Shaping a nanobody against a Bacillales transferase

The target is a transferase from Bacillales: MIYNFEGQKPDVHESVYLAPNTYIIGNVKLEADVSIWFNSVLRGDNDSIKIGTGTNVQEGTMIHVDEGYPVTIGQNVTIGHNCVIHGCTIEDGALIGMGAIILNGAQIKAGAVIAAGAVVGENKVIEGNMLAAGVPARTLKPVQEELQERILGGAEFYRKNALKFRRAGIL

The starting nanobody, numbered sequentially along its chain, is: DVQLVESGGGVVQPGGSLRLSCVASGYTFDDYSLGWYRQAPGKEREKVAHIINEYIIRYADSAKGRFTISRDESKNTVYLQMNSLRPEDTAAYYCRALSLLTYDKYWGQGTLVTVSS

In silico complex, binder last:
């Protein structure tokens, strides 16, 4: 599940929950209360992957990097099921809808929402607290403040759920 | 049902401090985002702050640096510590609980804060 690669060892905070069948390889840093859910792969072989406190990475998500295109994910981010997160920046409190694809150099600013199945193209910037959708993704409208609060509540839900799974011995 | 009871409002001089309390019943803290809102005469209700947990706290720009939201799980209570009060802080202050499961909202009856000399 955790693998060193070419002298790079994953730095996984003790509070992190790693569900069964997860792969964490190379230059990866997972901060406190991060949860990585079933069948997810974080491969930090060509550059770094860093994930901030309280972020959840839901089932089947693939995170990879190219040289010069690290992945940086902020605090309390929700990465939905079966996402492709590749060489991009995702800032605090963002929501990446299930099945979304985020490409090299893209920047998802704080509190932005990427709709399910959207494709955020290379170097695309999605401004903070905006909803973007489609293939290719386009900014549609501001995220209402109440929805922003509910999204952060969802991150807290996953933090608690990870504790429940750990206590149940699902490792 | 969630029931919320605010207290701690009153009259205070500019520069003074007040601590608002909101006691909740009918829920556990872990299932709600808790917040303070205010409504000045003739204005719409506006958010002051909300707290999901000790690490996820948000403030309106007008509150940053002067107000602190906190919660005490053992007392099922959320607080708003208001410092450096100004006349424009005069309003009815409302406690609000937002269910993280159903997204239902529950409001208290409000407590009046008046900042004047």
């Amino acid at each position: 599940m955790i693998y060193n690669f070419e002298g790079q060892k994953p730095d996984v905070h003790e509070s992190v929950y790693l569900a069964p069948n997860t792969y964490i390889i190379g230059n990866v840093k997972l901060e406190a209360d991060v949860s990585i859910w079933f069948n997810s792969v974080l491969r930090g072989d060509n550059d770094s992957i860093k994930i901030g406190t309280g972020t959840n990475v839901q089932e089947g998500t693939m995170i990879h990097v190219d040289e010069g295109y690290p992945v940086t994910i902020g605090q309390n981010v929700t990465i939905g099921h079966n996402c492709v997160i590749h060489g991009c920046t995702i800032e605090d409190g963002a929501l990446i809808g299930m099945g979304a694809i985020i490409l090299n150099g893209a920047q998802i600013k704080a509190g932005a929402v990427i709709a399910a199945g959207a494709v955020v193209g290379e170097n695309k910037v999605i401004e903070g607290n905006m909803l973007a959708a489609g293939v290719p993704a386009r900014t549609l409208k501001p995220v209402q403040e109440e929805l922003q609060e509910r999204i952060l509540g969802g991150a807290e839900f996953y933090r608690k759920n990870a504790l429940k799974f750990r206590r149940a011995g699902i490792l | 049902d969630v029931q919320l009871v605010e207290s701690g409002g009153g009259v205070v001089q500019p520069g003074g401090s007040l601590r608002l309390s909101c006691v909740a019943s009918g829920y556990t803290f872990d299932d709600y985002s808790l917040g303070w809102y205010r409504q000045a005469p003739g204005k719409e209700r506006e958010k002051v702050a909300h707290i999901i947990n000790e690490y996820i706290i948000r403030y309106a720009d007008s509150a940053k640096g002067r107000f602190t939201i906190s919660r005490d799980e053992s007392k099922n209570t959320v607080y708003l510590q208001m410092n450096s009060l100004r006349p424009e802080d005069t309003a009815a202050y409302y406690c609000r609980a937002l269910s993280l499961l159903t997204y239902d909202k529950y409001w208290g009856q409000g407590t009046l804060v008046t900042v004047s000399s």

All structures and outcomes here are computed, so every statement about binding is a prediction rather than a measurement.

The first design, L101→K in the binder's CDR3, leaves predicted binding about the same. The leucine has no steady contact with the target. The lysine reaches the target's F157 but also sits near the like charge of its K164, and the two effects may cancel. The starting sequence remains the running best.

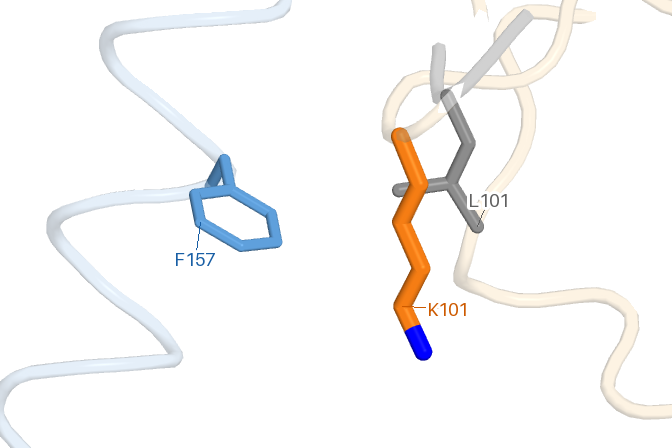
L101→K beside the target's F157, with the old side chain gray, the new one orange and target residues blue. Only one of the repeated predictions is pictured each time, with dashes for its possible hydrogen bonds; the text goes by what most predictions agree on, which may be fewer bonds.

With I52→V + K105→Q, predicted binding is far weaker. In CDR2, I52 rests against the target's helical residues L152, G153 and E156, while K105 in CDR3 forms a salt bridge with the target's E146. The swaps shorten one side chain and neutralize the other. The variant has no reliable modelled placement, and either swap could be responsible.

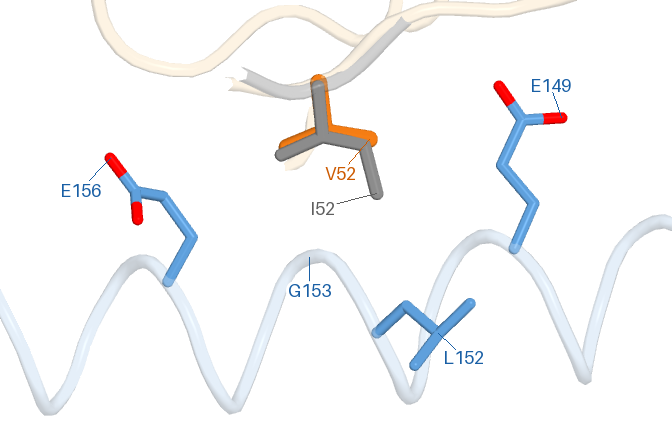
I52→V laid onto the earlier design's pose, with the target's E149, L152, G153 and E156.

D31→E + L98→R is predicted to bind far worse. D31 in CDR1 only grazes the target's K160, whereas L98 in CDR3 lies against its E149. Arginine might seem a natural partner for that glutamate, but the binder's K47 and R96 already pair with it. Crowding is plausible, although this pair of swaps yields no dependable complex to inspect.

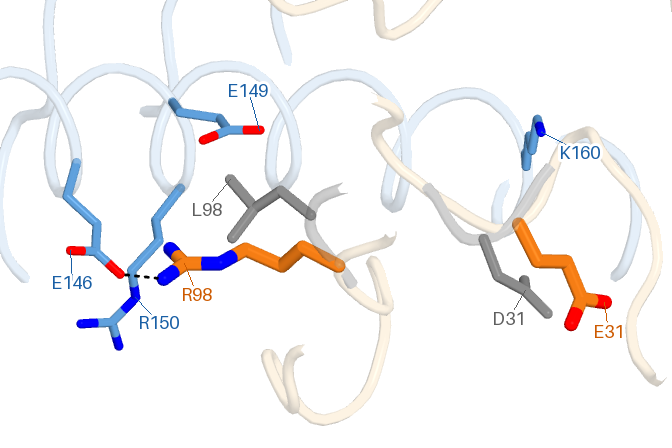
L98→R and D31→E near the target's E146, E149, R150 and K160.

The single swap S33→K brings a large predicted loss. This CDR1 serine sits against the target's E149 and hydrogen-bonds to it. With lysine, the binder finds no convincing position, which suggests that a complementary charge cannot make up for the loss of a small, closely fitting hydroxyl.

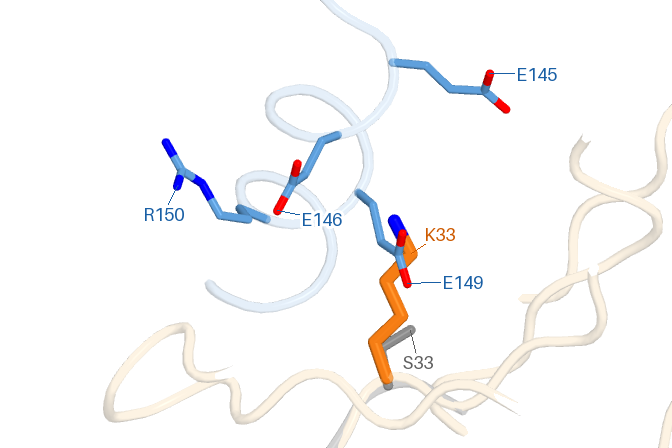
S33→K laid onto the earlier design's pose, with the target's E145, E146, E149 and R150.

On its own, I52→V underperforms by a wide margin in silico. Valine keeps the contacts with the target's L152 and E156 but no longer reaches G153. Glycine leaves a hollow on a helix surface, and isoleucine's extra carbon probably helps fill it. This swap alone could account for the earlier loss with K105→Q, so the worth of that lysine remains open.

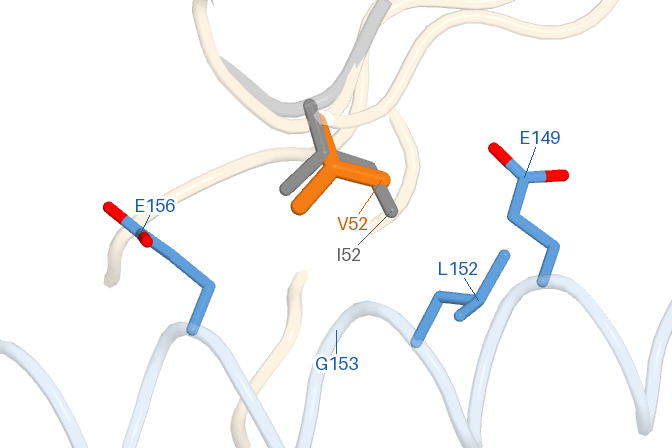
I52→V against the target's E149, L152, G153 and E156.

Predicted binding is also much weaker with L98→S. The leucine covers part of the target's E149, and with serine the complex cannot be modelled with confidence. Even a charged residue has a nonpolar stem, and a short polar side chain is likely a poor cover for it.

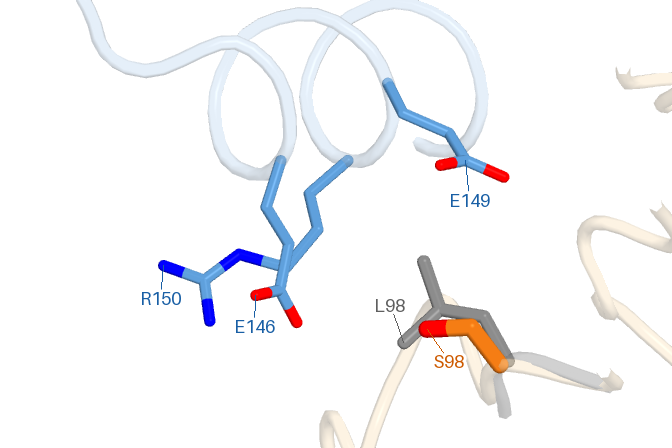
L98→S laid onto the earlier design's pose, with the target's E146, E149 and R150.

N53→S in CDR2 gives a predicted gain and becomes the running best. Like asparagine, serine touches the target's E156 and hydrogen-bonds to it. The differences appear nearby, where the binder's Y55 now meets the target's R159 and its I56 meets E156. The smaller residue may let the loop settle closer to the helix.

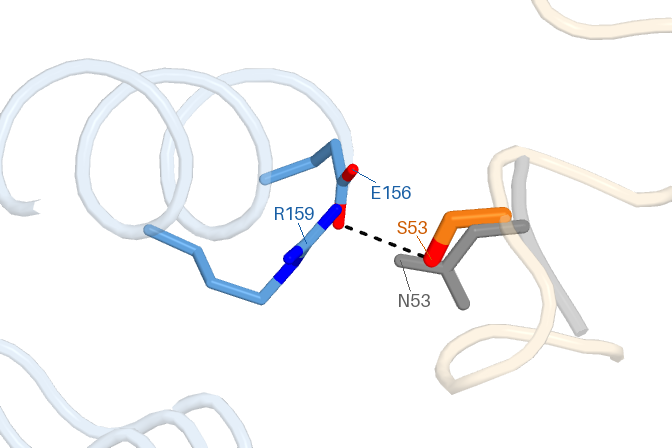
N53→S with the target's E156 and R159.

The next design, S33→I, is predicted to bind much worse than the running best. Isoleucine cannot make serine's hydrogen bond to the target's E149, and no trustworthy pose emerges. Since lysine also does badly here, the common problem may be bulk in a space suited to a small polar group.

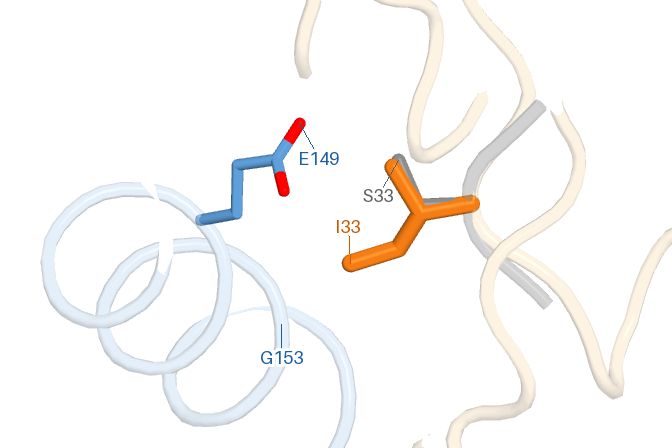
S33→I near the target's E149 and G153.

R58→Q in CDR2 makes no appreciable difference to predicted binding and is not kept. Both side chains lean on the target's L152. The contact presumably depends on the carbon stem they share, with little need for a positive charge.

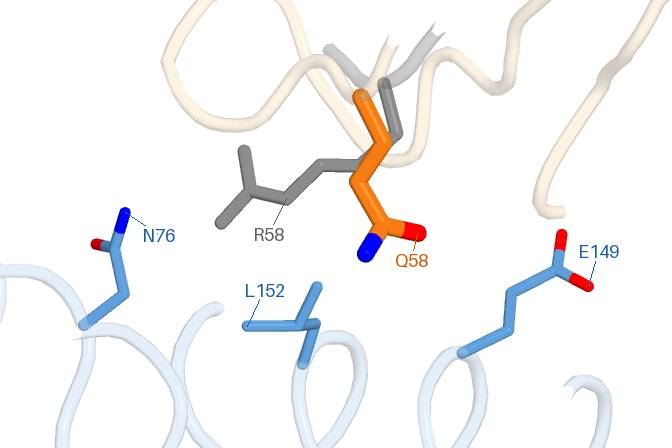
R58→Q with the target's N76, E149 and L152.

D30→Q + L100→F + Y103→G outperforms the running best in silico and replaces it. In CDR1, D30 scarcely meets the target's K160, but Q30 makes a hydrogen bond to it involving the backbone. In CDR3, F100 keeps leucine's contact with the target's G153, and adds both packing and a backbone hydrogen bond with R150. Y103 had rested on that arginine, while G103 only brushes it and E146.

Removing the tyrosine may let CDR3 reseat, since the binder's L98 now also touches the target's E146 and R150, and L101 gains a backbone hydrogen bond to R150. The binder gives up K47's packing on E145 and R58's on L152. The three swaps are carried forward together, and none can be credited separately.

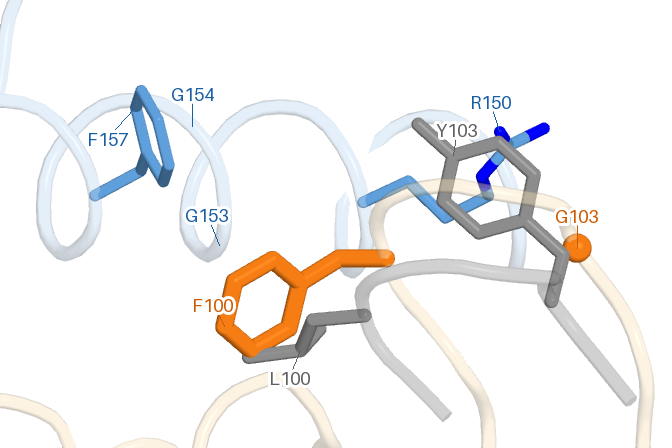
L100→F and Y103→G with the target's R150, G153, G154 and F157.

A large predicted loss follows Y55→G + T102→P + G103→Y. The first swap removes the CDR2 ring that lies on the target's R159. The others put a rigid proline and the original tyrosine at CDR3 positions that only skim the target's R150. Lost packing or a distorted loop could explain the result, but the modelled placement is too uncertain to tell.

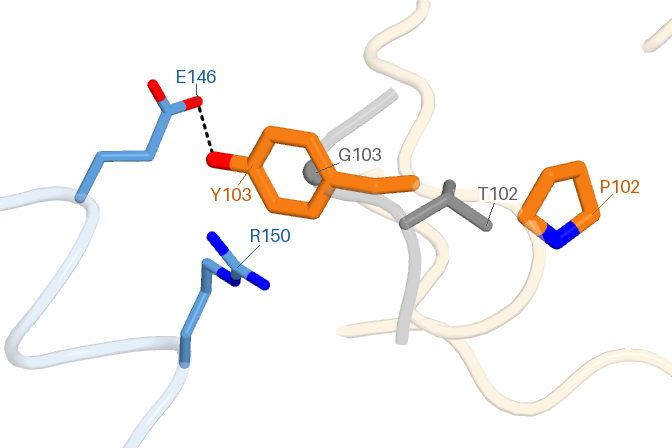
G103→Y and T102→P near the target's E146 and R150.

With Y55→R + T102→Q, predicted binding is stronger, and this design becomes the running best. The binder's residue 55 trades packing on the target's R159 for a salt bridge with D33, in a target loop. Q102, like the threonine, has hardly any contact with the target's R150. Elsewhere, the binder's I52 extends its packing to E149, while S53 loses its hydrogen bond to E156. The new salt bridge is the likelier source of the gain, though neither swap is tested alone.

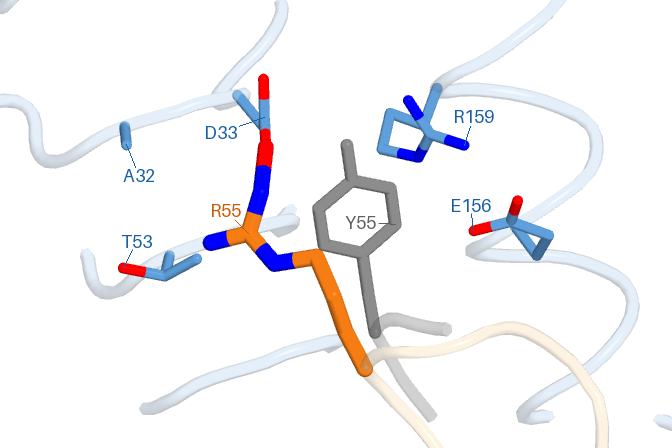
Y55→R with the target's A32, D33, T53, E156 and R159.

I52→V + R55→H + L101→T is predicted to bind worse. Valine loses touch with the target's E149 and G153. Histidine rests on the target's R159 instead of bridging to D33, and threonine keeps the backbone hydrogen bond to R150 but not leucine's packing on F157. The binder's D31 also loses a salt bridge to K160, L98 leaves E146, and F100 leaves E156. The hydrogen bond from S53 to E156 returns, evidently without making up the difference.

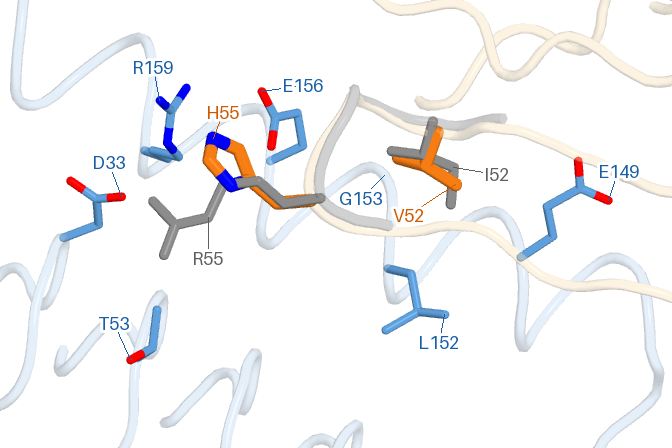
I52→V and R55→H with the target's D33, T53, E149, L152, G153, E156 and R159.

S33→G + I56→T + L98→F falls far below the running best in silico. Glycine removes the hydroxyl that bonds to the target's E149. Threonine replaces a CDR2 isoleucine nestled against the target's N76 and L152, and phenylalanine puts a ring where leucine fits against E146, E149 and R150. Each disturbs an established contact, and without a credible pose their effects cannot be separated.

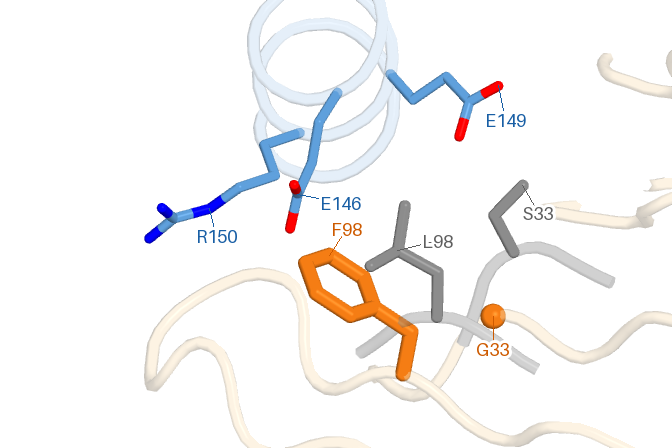
L98→F and S33→G near the target's E146, E149 and R150.

For S53→T + F100→L + Q102→T, the predicted loss is large. T53 still touches the target's E156, and T102 stays at the fringe of its R150. L100 keeps the backbone hydrogen bond and packs against R150 and G153, but lacks phenylalanine's reach to E156. The binder also loses the salt bridges from D31 to K160 and from K47 to E149, along with I52's contact with G153. These modest swaps seem to loosen the fit well beyond their own positions.

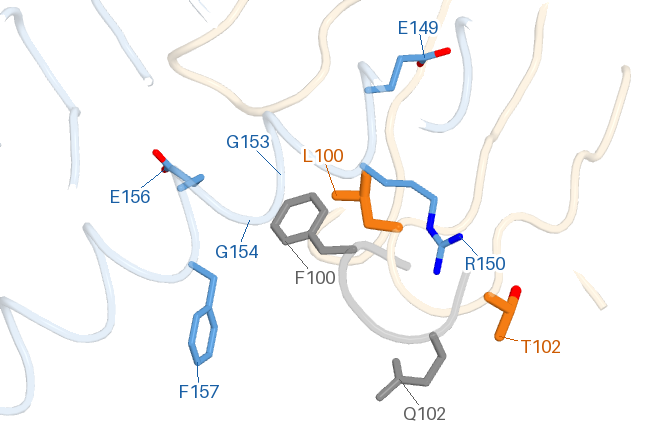
F100→L and Q102→T with the target's E149, R150, G153, G154, E156 and F157.

H50→R + L98→K is predicted to bind far worse. H50 in CDR2 lies against the target's E149, as does L98, which also touches E146 and R150. The variant has no well-defined placement. Two more long, positive side chains may overcrowd a glutamate that already has partners, and the lysine could be repelled by R150.

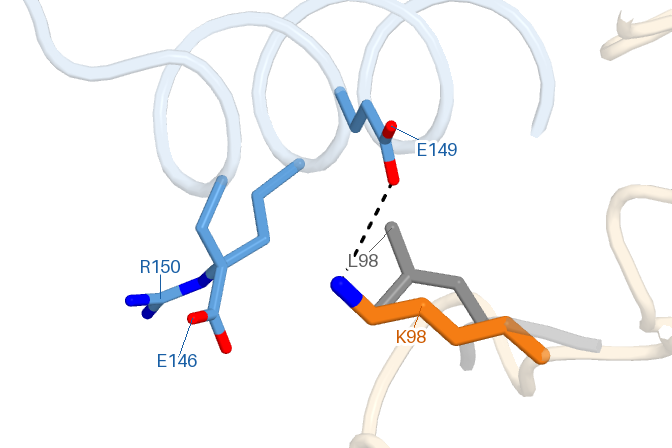
L98→K near the target's E146, E149 and R150.

Predicted binding is much weaker with S53→A + L98→F + S99→G. A53 still touches the target's E156, F98 meets the same target residues as leucine, and position 99 in CDR3 remains only marginally in contact with R150. Elsewhere, the binder's Q30 gains packing on K160, Y37 hydrogen-bonds to E145, and K47 packs against E145. However, the salt bridges from D31 to K160 and from K47 to E149 disappear, as does I52's contact with E149. The binder appears to shift, though the contacts do not reveal which swap moves it.

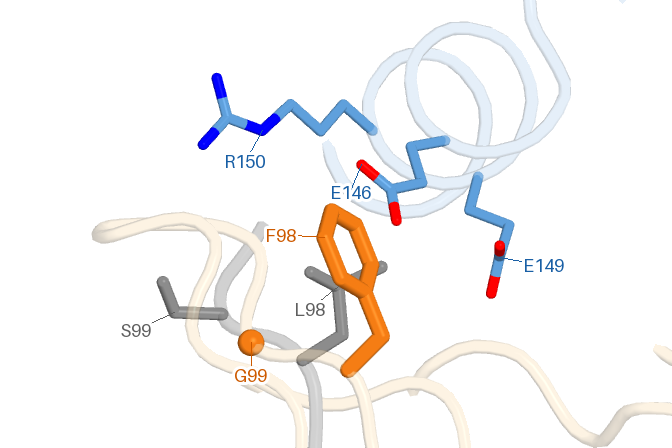
L98→F and S99→G with the target's E146, E149 and R150.

The best design overall carries D30→Q + N53→S + Y55→R + L100→F + T102→Q + Y103→G. It is predicted to bind far better than the starting nanobody, and its interface is modelled with confidence.

Its sequence is: DVQLVESGGGVVQPGGSLRLSCVASGYTFQDYSLGWYRQAPGKEREKVAHIISERIIRYADSAKGRFTISRDESKNTVYLQMNSLRPEDTAAYYCRALSFLQGDKYWGQGTLVTVSS

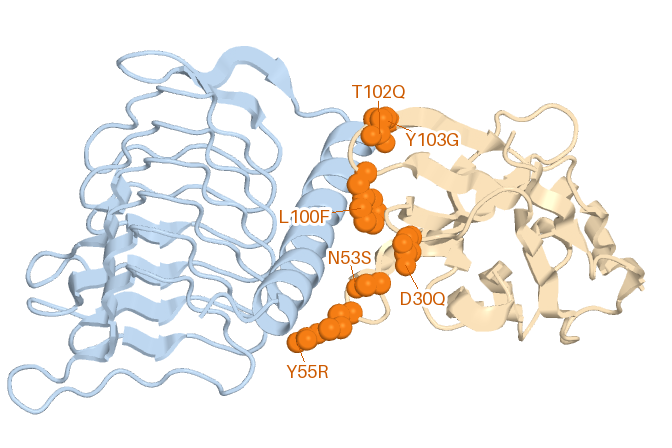
The whole final complex, with the target pale blue, the binder pale orange and side chains that differ from the start as orange spheres.

The predictions favor a binder that fits closely along the target's helical surface from E145 to K160, centered on E149. Around that glutamate, they favor a small hydroxyl at binder position 33 and a leucine at 98, alongside H50 and salt bridges from K47 and R96. K47 also pairs with the target's E145, and K105 with E146, although these charges are never tested alone.

Along the target's L152, G153, E156 and F157, the favored side chains are mostly nonpolar: isoleucines at binder positions 52 and 56, phenylalanine at 100 and leucine at 101, with a compact serine at 53. Positions 100 and 101 also make backbone hydrogen bonds with the target's R150, in a loop that has glycine at 103. At the edges, the binder's R55 pairs with the target's D33, and its D31 with K160. The evidence is most direct for positions 33, 52, 53 and 98, where single swaps change the outcome, while position 58 tolerates glutamine.

The predictions argue against enlarging residue 33, shortening residue 52 or replacing the leucine at 98. Above all, an acidic patch is not a sufficient reason to add lysine or arginine: every design that adds one beside the target's E149 is predicted to bind far worse, whereas the arginine in the best design reaches a separate aspartate at the rim.